Side-chain replacements in a minibinder for Flagellar modification protein B

The target is Flagellar modification protein B.

Target sequence: MPKKEKILLTIAARGGSKGVKNKNIRILYGKPLIAYTIMQAKKWGKADRVICSTDSFEIAQIAKKFGAEVPFLRPTALATDTSGKIDVLRHALKSAEQKYNETYSLVIDLDVTAPIRNISDIDGAYKMFIKNKPKSVFSVTACRKNPYFNMVEINHKGIAVLVKKPVSLIKRRQDAPAVYDMNASIYVYDREYLLDKKTKTAISDHSLVWVMDELSSVDIDSELDFQFIEFLILKKLVSL

Starting binder sequence: SARRRRLLRHLTPGDQRRLRYLARVAFAAPGVRGLFLAIRAFRRYTRRMFRGDDPRIQRRALAFVGLFFMILDAVVAAQ

A model of the two together, with the target as the first chain:
Amino acid sequence: MPKKEKILLTIAARGGSKGVKNKNIRILYGKPLIAYTIMQAKKWGKADRVICSTDSFEIAQIAKKFGAEVPFLRPTALATDTSGKIDVLRHALKSAEQKYNETYSLVIDLDVTAPIRNISDIDGAYKMFIKNKPKSVFSVTACRKNPYFNMVEINHKGIAVLVKKPVSLIKRRQDAPAVYDMNASIYVYDREYLLDKKTKTAISDHSLVWVMDELSSVDIDSELDFQFIEFLILKKLVSL
Amino acid sequence: SARRRRLLRHLTPGDQRRLRYLARVAFAAPGVRGLFLAIRAFRRYTRRMFRGDDPRIQRRALAFVGLFFMILDAVVAAQ
Repeated sequence: MPKKEKILLTIAARGGSKGVKNKNIRILYGKPLIAYTIMQAKKWGKADRVICSTDSFEIAQIAKKFGAEVPFLRPTALATDTSGKIDVLRHALKSAEQKYNETYSLVIDLDVTAPIRNISDIDGAYKMFIKNKPKSVFSVTACRKNPYFNMVEINHKGIAVLVKKPVSLIKRRQDAPAVYDMNASIYVYDREYLLDKKTKTAISDHSLVWVMDELSSVDIDSELDFQFIEFLILKKLVSL
Repeated sequence: SARRRRLLRHLTPGDQRRLRYLARVAFAAPGVRGLFLAIRAFRRYTRRMFRGDDPRIQRRALAFVGLFFMILDAVVAAQ
């Protein structure tokens, strides 16, 4: 098969949840939550396919309405509380390649529940992947705590110790190695890395990070989180 | 305001101290950053407040949320 530099963009949204009922389609400022991520993907405009992986017929219909394709329904075995994200994306990649008779060199995954994301962040993560050809690029934000300086764990003797032991004593936070929070917003995977059955996580021996604004760490977990984001949008402090 | 006074009746003295702290956090940084930090601190404090179906706990939680949104409105108006 001739190699093609095609881009698959995935948006994963299962129907079942123990948290907010129907979180992925719950209305946020006039649109279902998933719609914002789909619209961002379409505005970016560089994906050859924007697909939604879901086990829910209702989510599939809403995703299609906002411009995503749904070439398959996700198997129920991959739609459980314990389903690994990598397994979901691997299935989506294989199923999309078979359905469309296409080969994708990378997969970009955008999280539905972290909707505060700029098009420039998607583009930046993509360009970093193309330039450097890592196994993955994933988004992060600045971290206020540092495991080499001011994060401790309790050992088996009940004694507090630093989470990471520095080579030499670190007296100030700025002297510690740079650390970041994963915000679970944007992931870019090399095709072969994602297809490798040994792959369990976005973190590999050749992964890079894209740093996003701290506000992008807002995650929707409760009904109250919808209200906070709606307040920010209403006051024009955030644009979706 | 009359609404503010009504909501305060449902709160403990600890809740009221926490709201004053959240207001200081929200006003301490300009723009959206102060609001973000205050929202994070709010979520930490209220994580357990919404447990159970006791009507008194529910009214306390709703009053706390209502007063917090009044603080957020005041911060935006001051900018």

All structures and outcomes here come from computational prediction of the binding interface, and none is measured.

Each trial alters the best binder so far, called the baseline, which at first is the starting design. Up, down, or flat: how does p.Phe42Arg affect binding? Prediction: Down, by a lot. In the binder's third helix, Phe42 rests against the target's Leu224 and Phe228. With arginine there, no reliable bound arrangement emerges, probably because a charged group is a poor partner for these two nonpolar side chains.

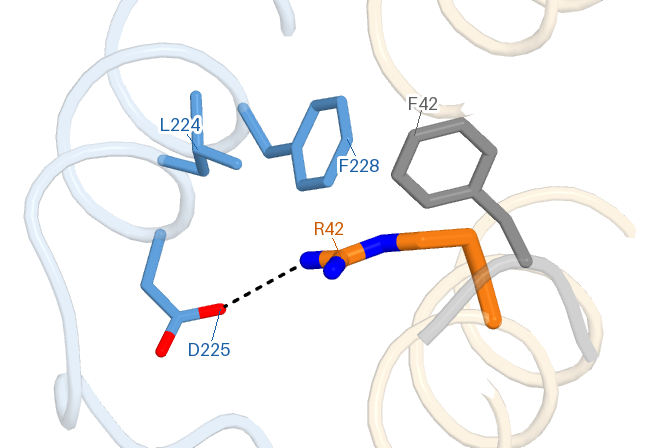
Replacement p.Phe42Arg beside target Leu224, Asp225 and Phe228, with the old side chain gray, the new one orange and target residues blue. The close-ups each come from a single predicted structure, whose polar contacts are dashed; only those that persist from model to model count as bonds in the text.

What's the likely effect of p.Ala61Tyr? Prediction: Likely a large gain in binding. Ala61, in the binder's fourth helix, has no consistent target contact, and tyrosine only grazes target Leu224. Elsewhere, binder Leu35 gains contact with target Phe228, while binder Arg40 and Val65 lose target Glu214 and Leu224, respectively. These shifts do not readily explain so large a gain. This variant becomes the baseline.

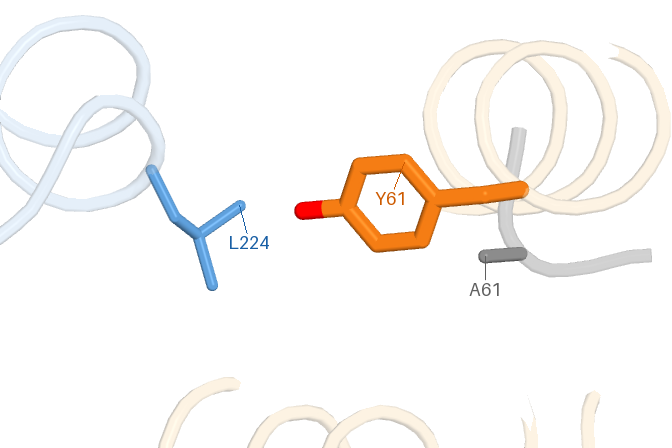
Replacement p.Ala61Tyr beside target Leu224.

Does p.Leu72Ile improve binding, or is it a liability? Prediction: It's a severe liability. Leu72, in the binder's fourth helix, lies against target Phe228 and Phe231, and the isoleucine variant cannot be placed on the target with confidence. The two side chains are equal in size and both nonpolar, so shape probably matters: isoleucine branches closer to the backbone.

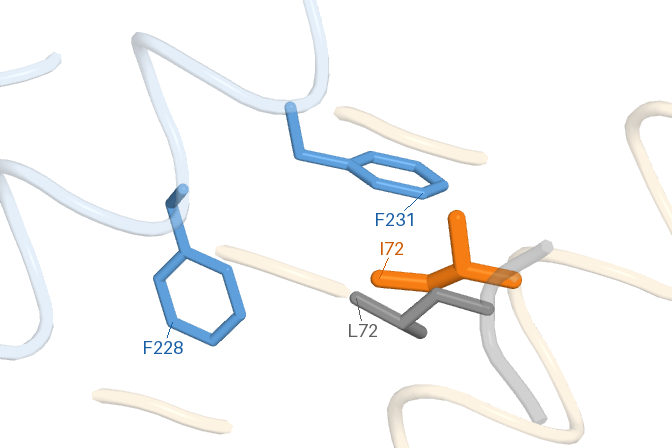
Replacement p.Leu72Ile with target Phe228 and Phe231.

Would p.Leu35Phe/p.Ile39Val be a gain or a loss for binding to the target? Prediction: A large loss. Both original residues reach target Phe228 from the binder's third helix, and Ile39 also meets target Leu224. The variant has no dependable modelled position. Adding bulk at one site while trimming the other may spoil the fit, but neither replacement can be blamed alone.

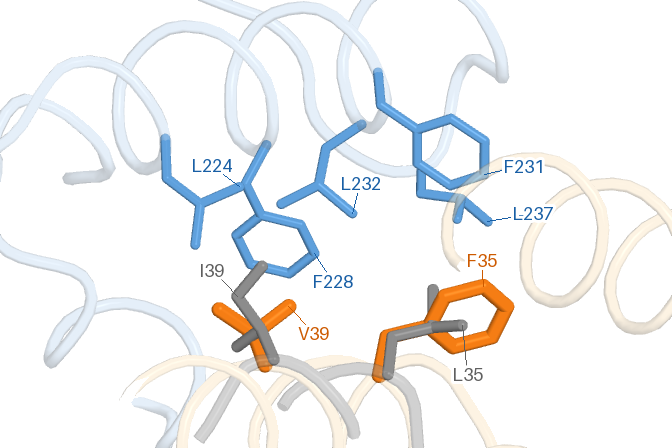
Replacements p.Leu35Phe/p.Ile39Val with target Leu224, Phe228, Phe231, Leu232 and Leu237.

Which label fits p.Arg33Asp/p.Arg43Tyr: beneficial, detrimental, or neutral? Prediction: Strongly detrimental. In the binder's third helix, Arg33 forms a salt bridge with target Glu214, and Arg43 forms one with target Asp225. The new Asp33 makes no lasting contact, while Tyr43 hydrogen bonds to target Asp225 and leans on Leu224 and Phe228. Nearby packing also shifts. The new contacts apparently fail to repay what is lost, though the trial cannot divide the cost between the replacements.

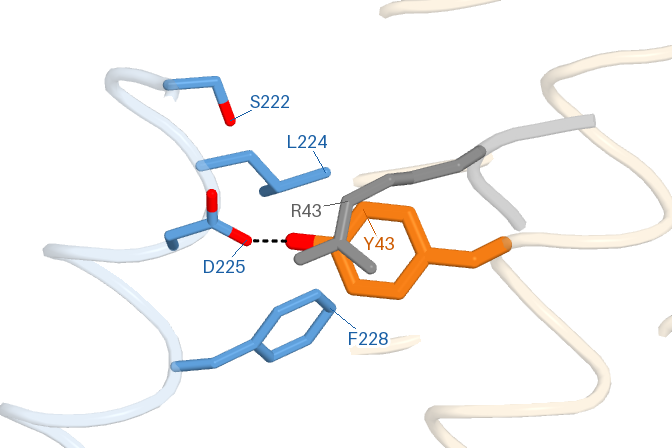
Replacement p.Arg43Tyr with target Ser222, Leu224, Asp225 and Phe228.

If we introduce p.Arg33Gly, should we expect the binder to improve? Prediction: No, expect a steep decline. Glycine gives up the salt bridge to target Glu214, and binder Leu35 and Ile39 lose their contacts with target Phe228 and Leu224, respectively. Glycine makes a backbone more flexible, so it may loosen this stretch of the third helix.

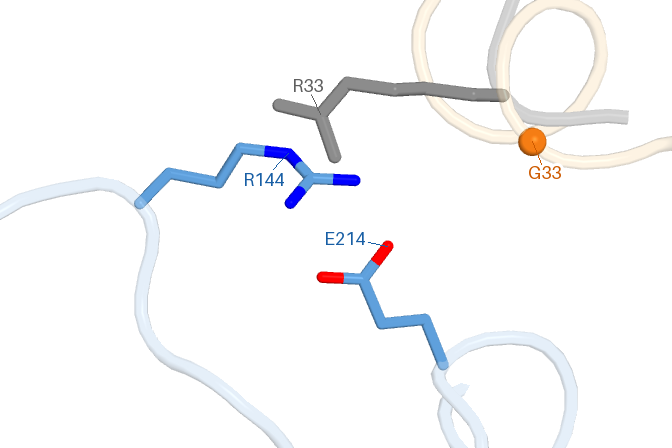
Replacement p.Arg33Gly with target Arg144 and Glu214.

Up, down, or flat: how does p.Val32Thr/p.Val65Ile affect binding? Prediction: Down. Binder Thr32 keeps valine's contacts with target Leu215 and Leu237, binder Ile65 still only brushes target Gln227, and binder Phe36 adds target Ser217. The contacts say little about the loss. A hydroxyl against two leucines could be unfavorable, but the replacements are not tested separately.

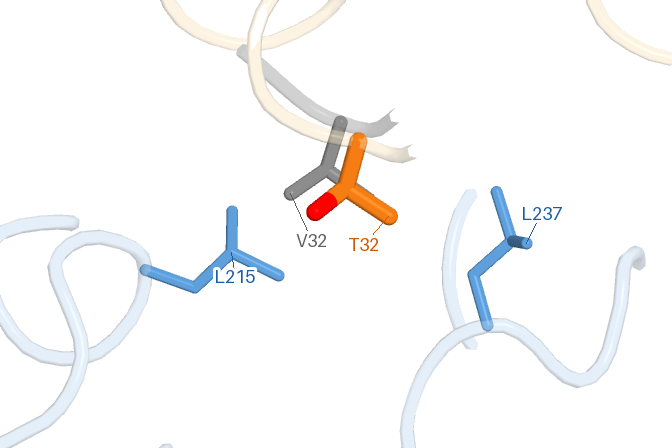
Replacement p.Val32Thr with target Leu215 and Leu237.

What's the likely effect of p.Arg33Lys? Prediction: Likely no real change. Binder Arg33 pairs with target Glu214 but also sits near the positive charge of target Arg144. Lysine holds no steady contact with either, so losing an attraction may be offset by losing a repulsion. This suggests that glycine's cost involves more than a missing salt bridge. The baseline keeps arginine.

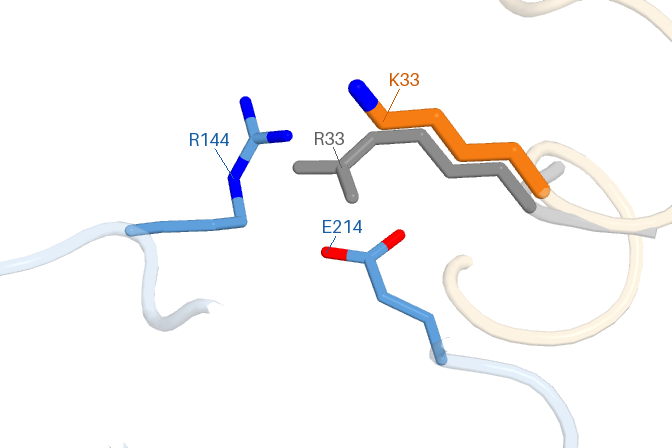
Replacement p.Arg33Lys with target Arg144 and Glu214.

Does p.Asp73Glu improve binding, or is it a liability? Prediction: Neither; it's neutral. Asp73, in the binder's fourth helix, forms a salt bridge with target Lys235. The longer glutamate preserves that bridge and also reaches target Phe231, to no evident advantage. Either acid seems to serve, and aspartate stays.

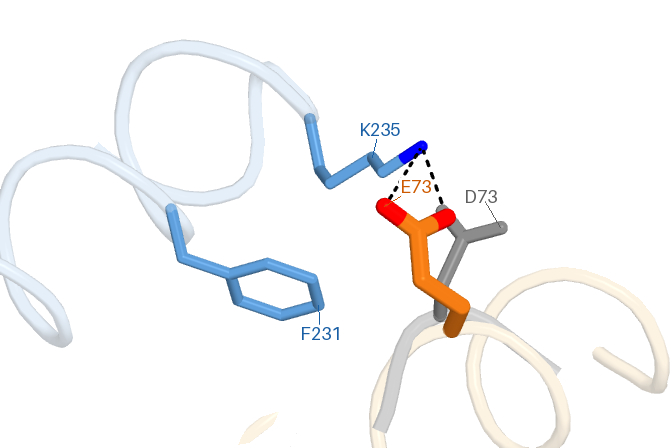
Replacement p.Asp73Glu with target Phe231 and Lys235.

Would p.Arg33Glu be a gain or a loss for binding? Prediction: Neither one. Reversing the charge switches the salt bridge from target Glu214 to target Arg144. Arginine, lysine and glutamate are all long and comfortable in helices, which may matter more here than the sign of the charge. The baseline is unchanged.

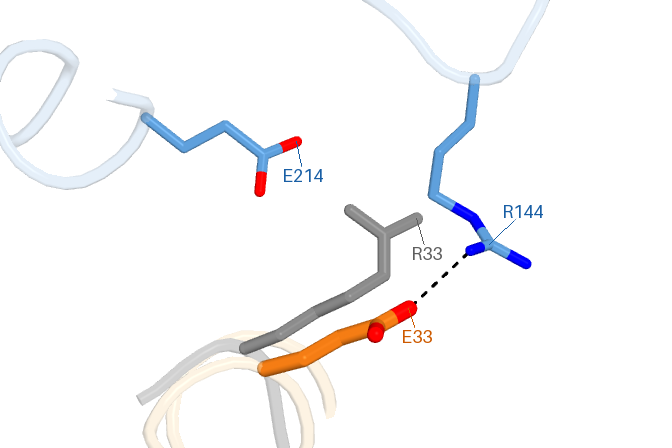
Replacement p.Arg33Glu with target Arg144 and Glu214.

Is p.Val65Met best labelled beneficial, detrimental, or neutral? Prediction: Neutral. Val65, in the binder's fourth helix, only skims target Gln227, whereas the longer, flexible methionine settles against target Leu224. An added nonpolar contact need not make a better design, and this replacement is not carried forward.

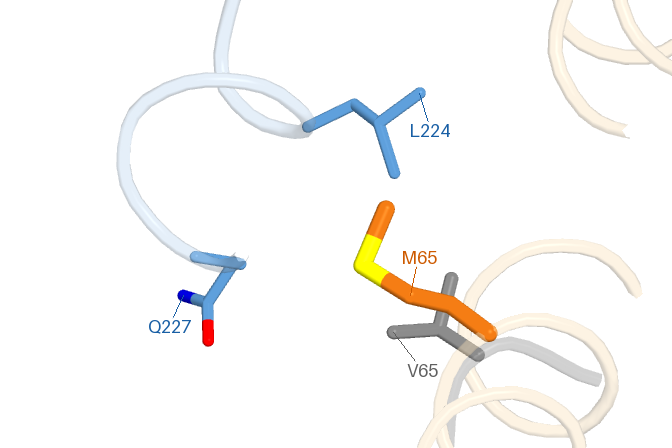
Replacement p.Val65Met with target Leu224 and Gln227.

If we introduce p.Arg43Gly/p.Leu72Arg, should we expect improvement? Prediction: No, expect a large decline. One replacement removes the side chain that pairs with target Asp225, and the other puts a charge where leucine meets target Phe228 and Phe231. No convincing complex is predicted. Either change could plausibly do the damage, and their shares are unknown.

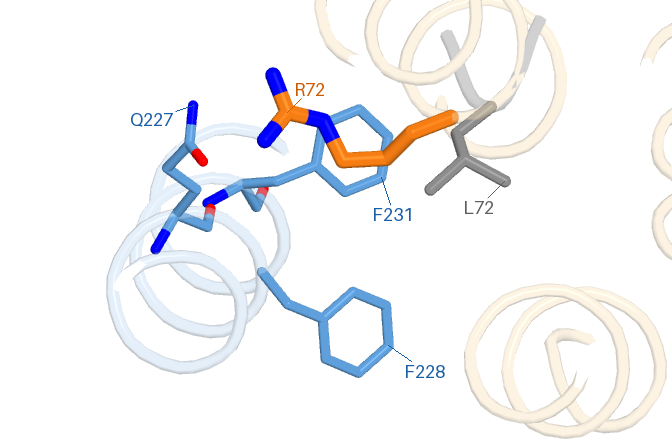
Replacement p.Leu72Arg, laid onto the baseline's pose, with target Gln227, Phe228 and Phe231.

Up, down, or flat: where does p.Arg43Leu take binding? Prediction: Far down. Leucine suits a helix but cannot reproduce the salt bridge from binder Arg43 to target Asp225, and the binder's placement becomes uncertain. Since position 43 changes alone here, the result suggests that it needs a long, positively charged side chain.

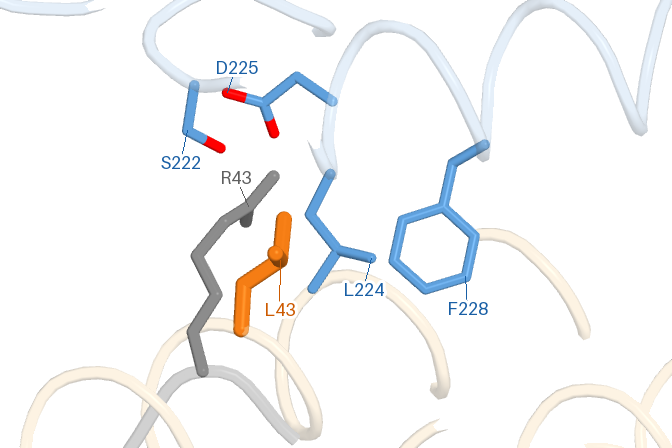
Replacement p.Arg43Leu with target Ser222, Leu224, Asp225 and Phe228.

What's the likely effect of p.Ile39Thr? Prediction: Likely a loss in binding. Threonine touches the same target residues as isoleucine, Leu224 and Phe228. It is smaller and more polar, however, so it probably covers them less well and pays a price for taking its hydroxyl out of water.

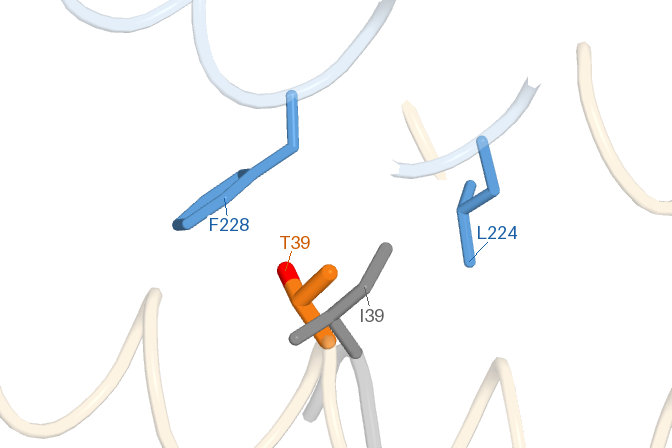
Replacement p.Ile39Thr with target Leu224 and Phe228.

Does p.Val32Asn improve binding, or is it a liability? Prediction: It's a liability. Val32, in the binder's third helix, contacts target Leu215 and Leu237, while asparagine retains only Leu215. Other contacts along the helix come and go, including a new salt bridge from binder Arg43 to target Asp219. The likely problem is a polar amide facing a nonpolar patch.

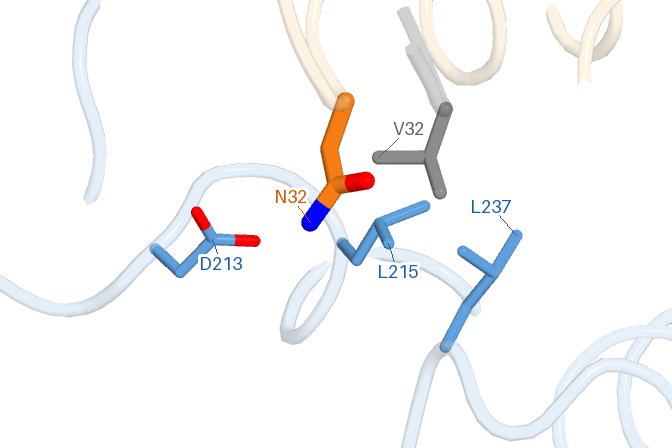
Replacement p.Val32Asn with target Asp213, Leu215 and Leu237.

Would p.Val76Trp be a gain or a loss for binding to the target? Prediction: A loss. Val76, in the binder's fourth helix, sits against target Phe231 and Lys235. Tryptophan keeps the lysine contact but trades Phe231 for target Leu237. Its broad ring system may be too big for the space that valine fills.

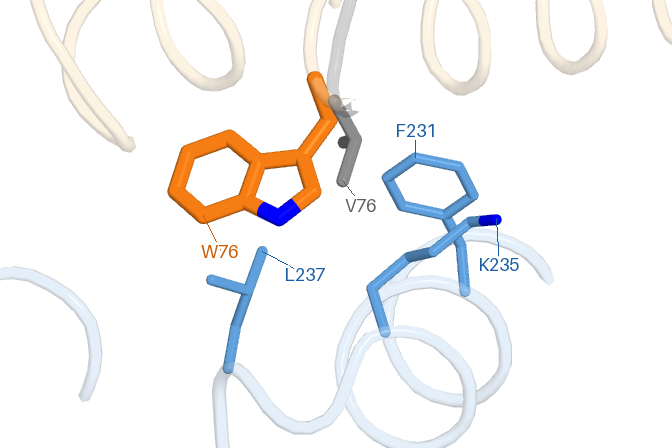
Replacement p.Val76Trp with target Phe231, Lys235 and Leu237.

Which label fits p.Leu35Pro/p.Phe50Ala: beneficial, detrimental, or neutral? Prediction: Beneficial. Both sites are in the binder's third helix. Pro35 has only a glancing contact with target Phe228, where leucine rests against it, and position 50 has no regular target partner before or after. Binder Val65 regains target Leu224. Proline may adjust how the helix sits, but the contacts do not settle the cause, and neither replacement earns sole credit. Both enter the baseline.

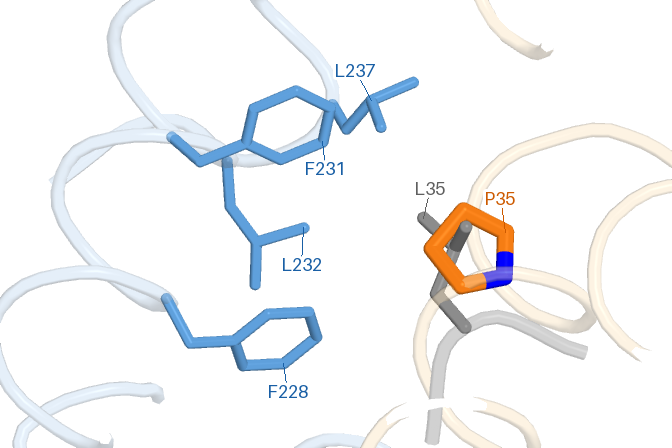
Replacement p.Leu35Pro with target Phe228, Phe231, Leu232 and Leu237.

If we introduce p.Ile39Tyr, should we expect the binder to improve? Prediction: Yes, improvement expected. Tyrosine keeps isoleucine's contacts with target Leu224 and Phe228, extends to Val218 and Asp225, and hydrogen bonds to that aspartate. Binder Phe36 gains target Phe228, while binder Arg43 adds contact with target Leu224 and a hydrogen bond to the backbone of target Asp219. Unlike threonine, tyrosine seems large enough to cover the nonpolar patch while delivering its hydroxyl to a partner. It joins the baseline.

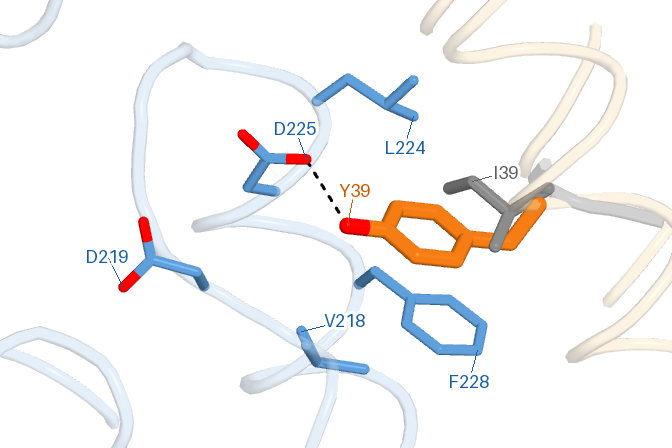
Replacement p.Ile39Tyr with target Val218, Asp219, Leu224, Asp225 and Phe228.

The best design overall carries p.Leu35Pro/p.Ile39Tyr/p.Phe50Ala/p.Ala61Tyr. It is predicted to be far better than the start, and its interface is modelled with confidence.

Final binder sequence: SARRRRLLRHLTPGDQRRLRYLARVAFAAPGVRGPFLAYRAFRRYTRRMARGDDPRIQRRYLAFVGLFFMILDAVVAAQ

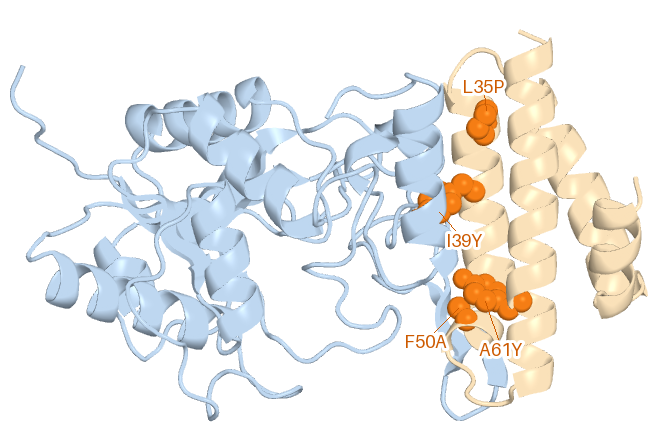
The whole final complex, with the target pale blue, the binder pale orange and side chains that differ from the start as orange spheres.

So what does this target want from a binder? The predictions favor well-fitted nonpolar cover for target Leu224, Phe228 and Phe231, supplied by binder Phe36, Tyr39, Phe42, Phe68, Phe69, Leu72 and Val76, with binder Val32 against target Leu215 and Leu237. They favor tyrosine where both ring and hydroxyl find a use: in the final model, binder Tyr39 hydrogen bonds to target Asp225, and binder Tyr61 to target Ser222 and the Leu224 backbone. They also favor binder Arg43 opposite target Asp225, and accept either acid at binder position 73 opposite target Lys235. Binder position 33 tolerates long side chains of either charge, while Pro35 and Ala50 are supported only as a pair.

On the binder, the predictions argue against arginine at 42, glycine at 33, small polar residues at 32 or 39, tryptophan at 76, giving up Arg43, and even a modest change of shape at Leu72.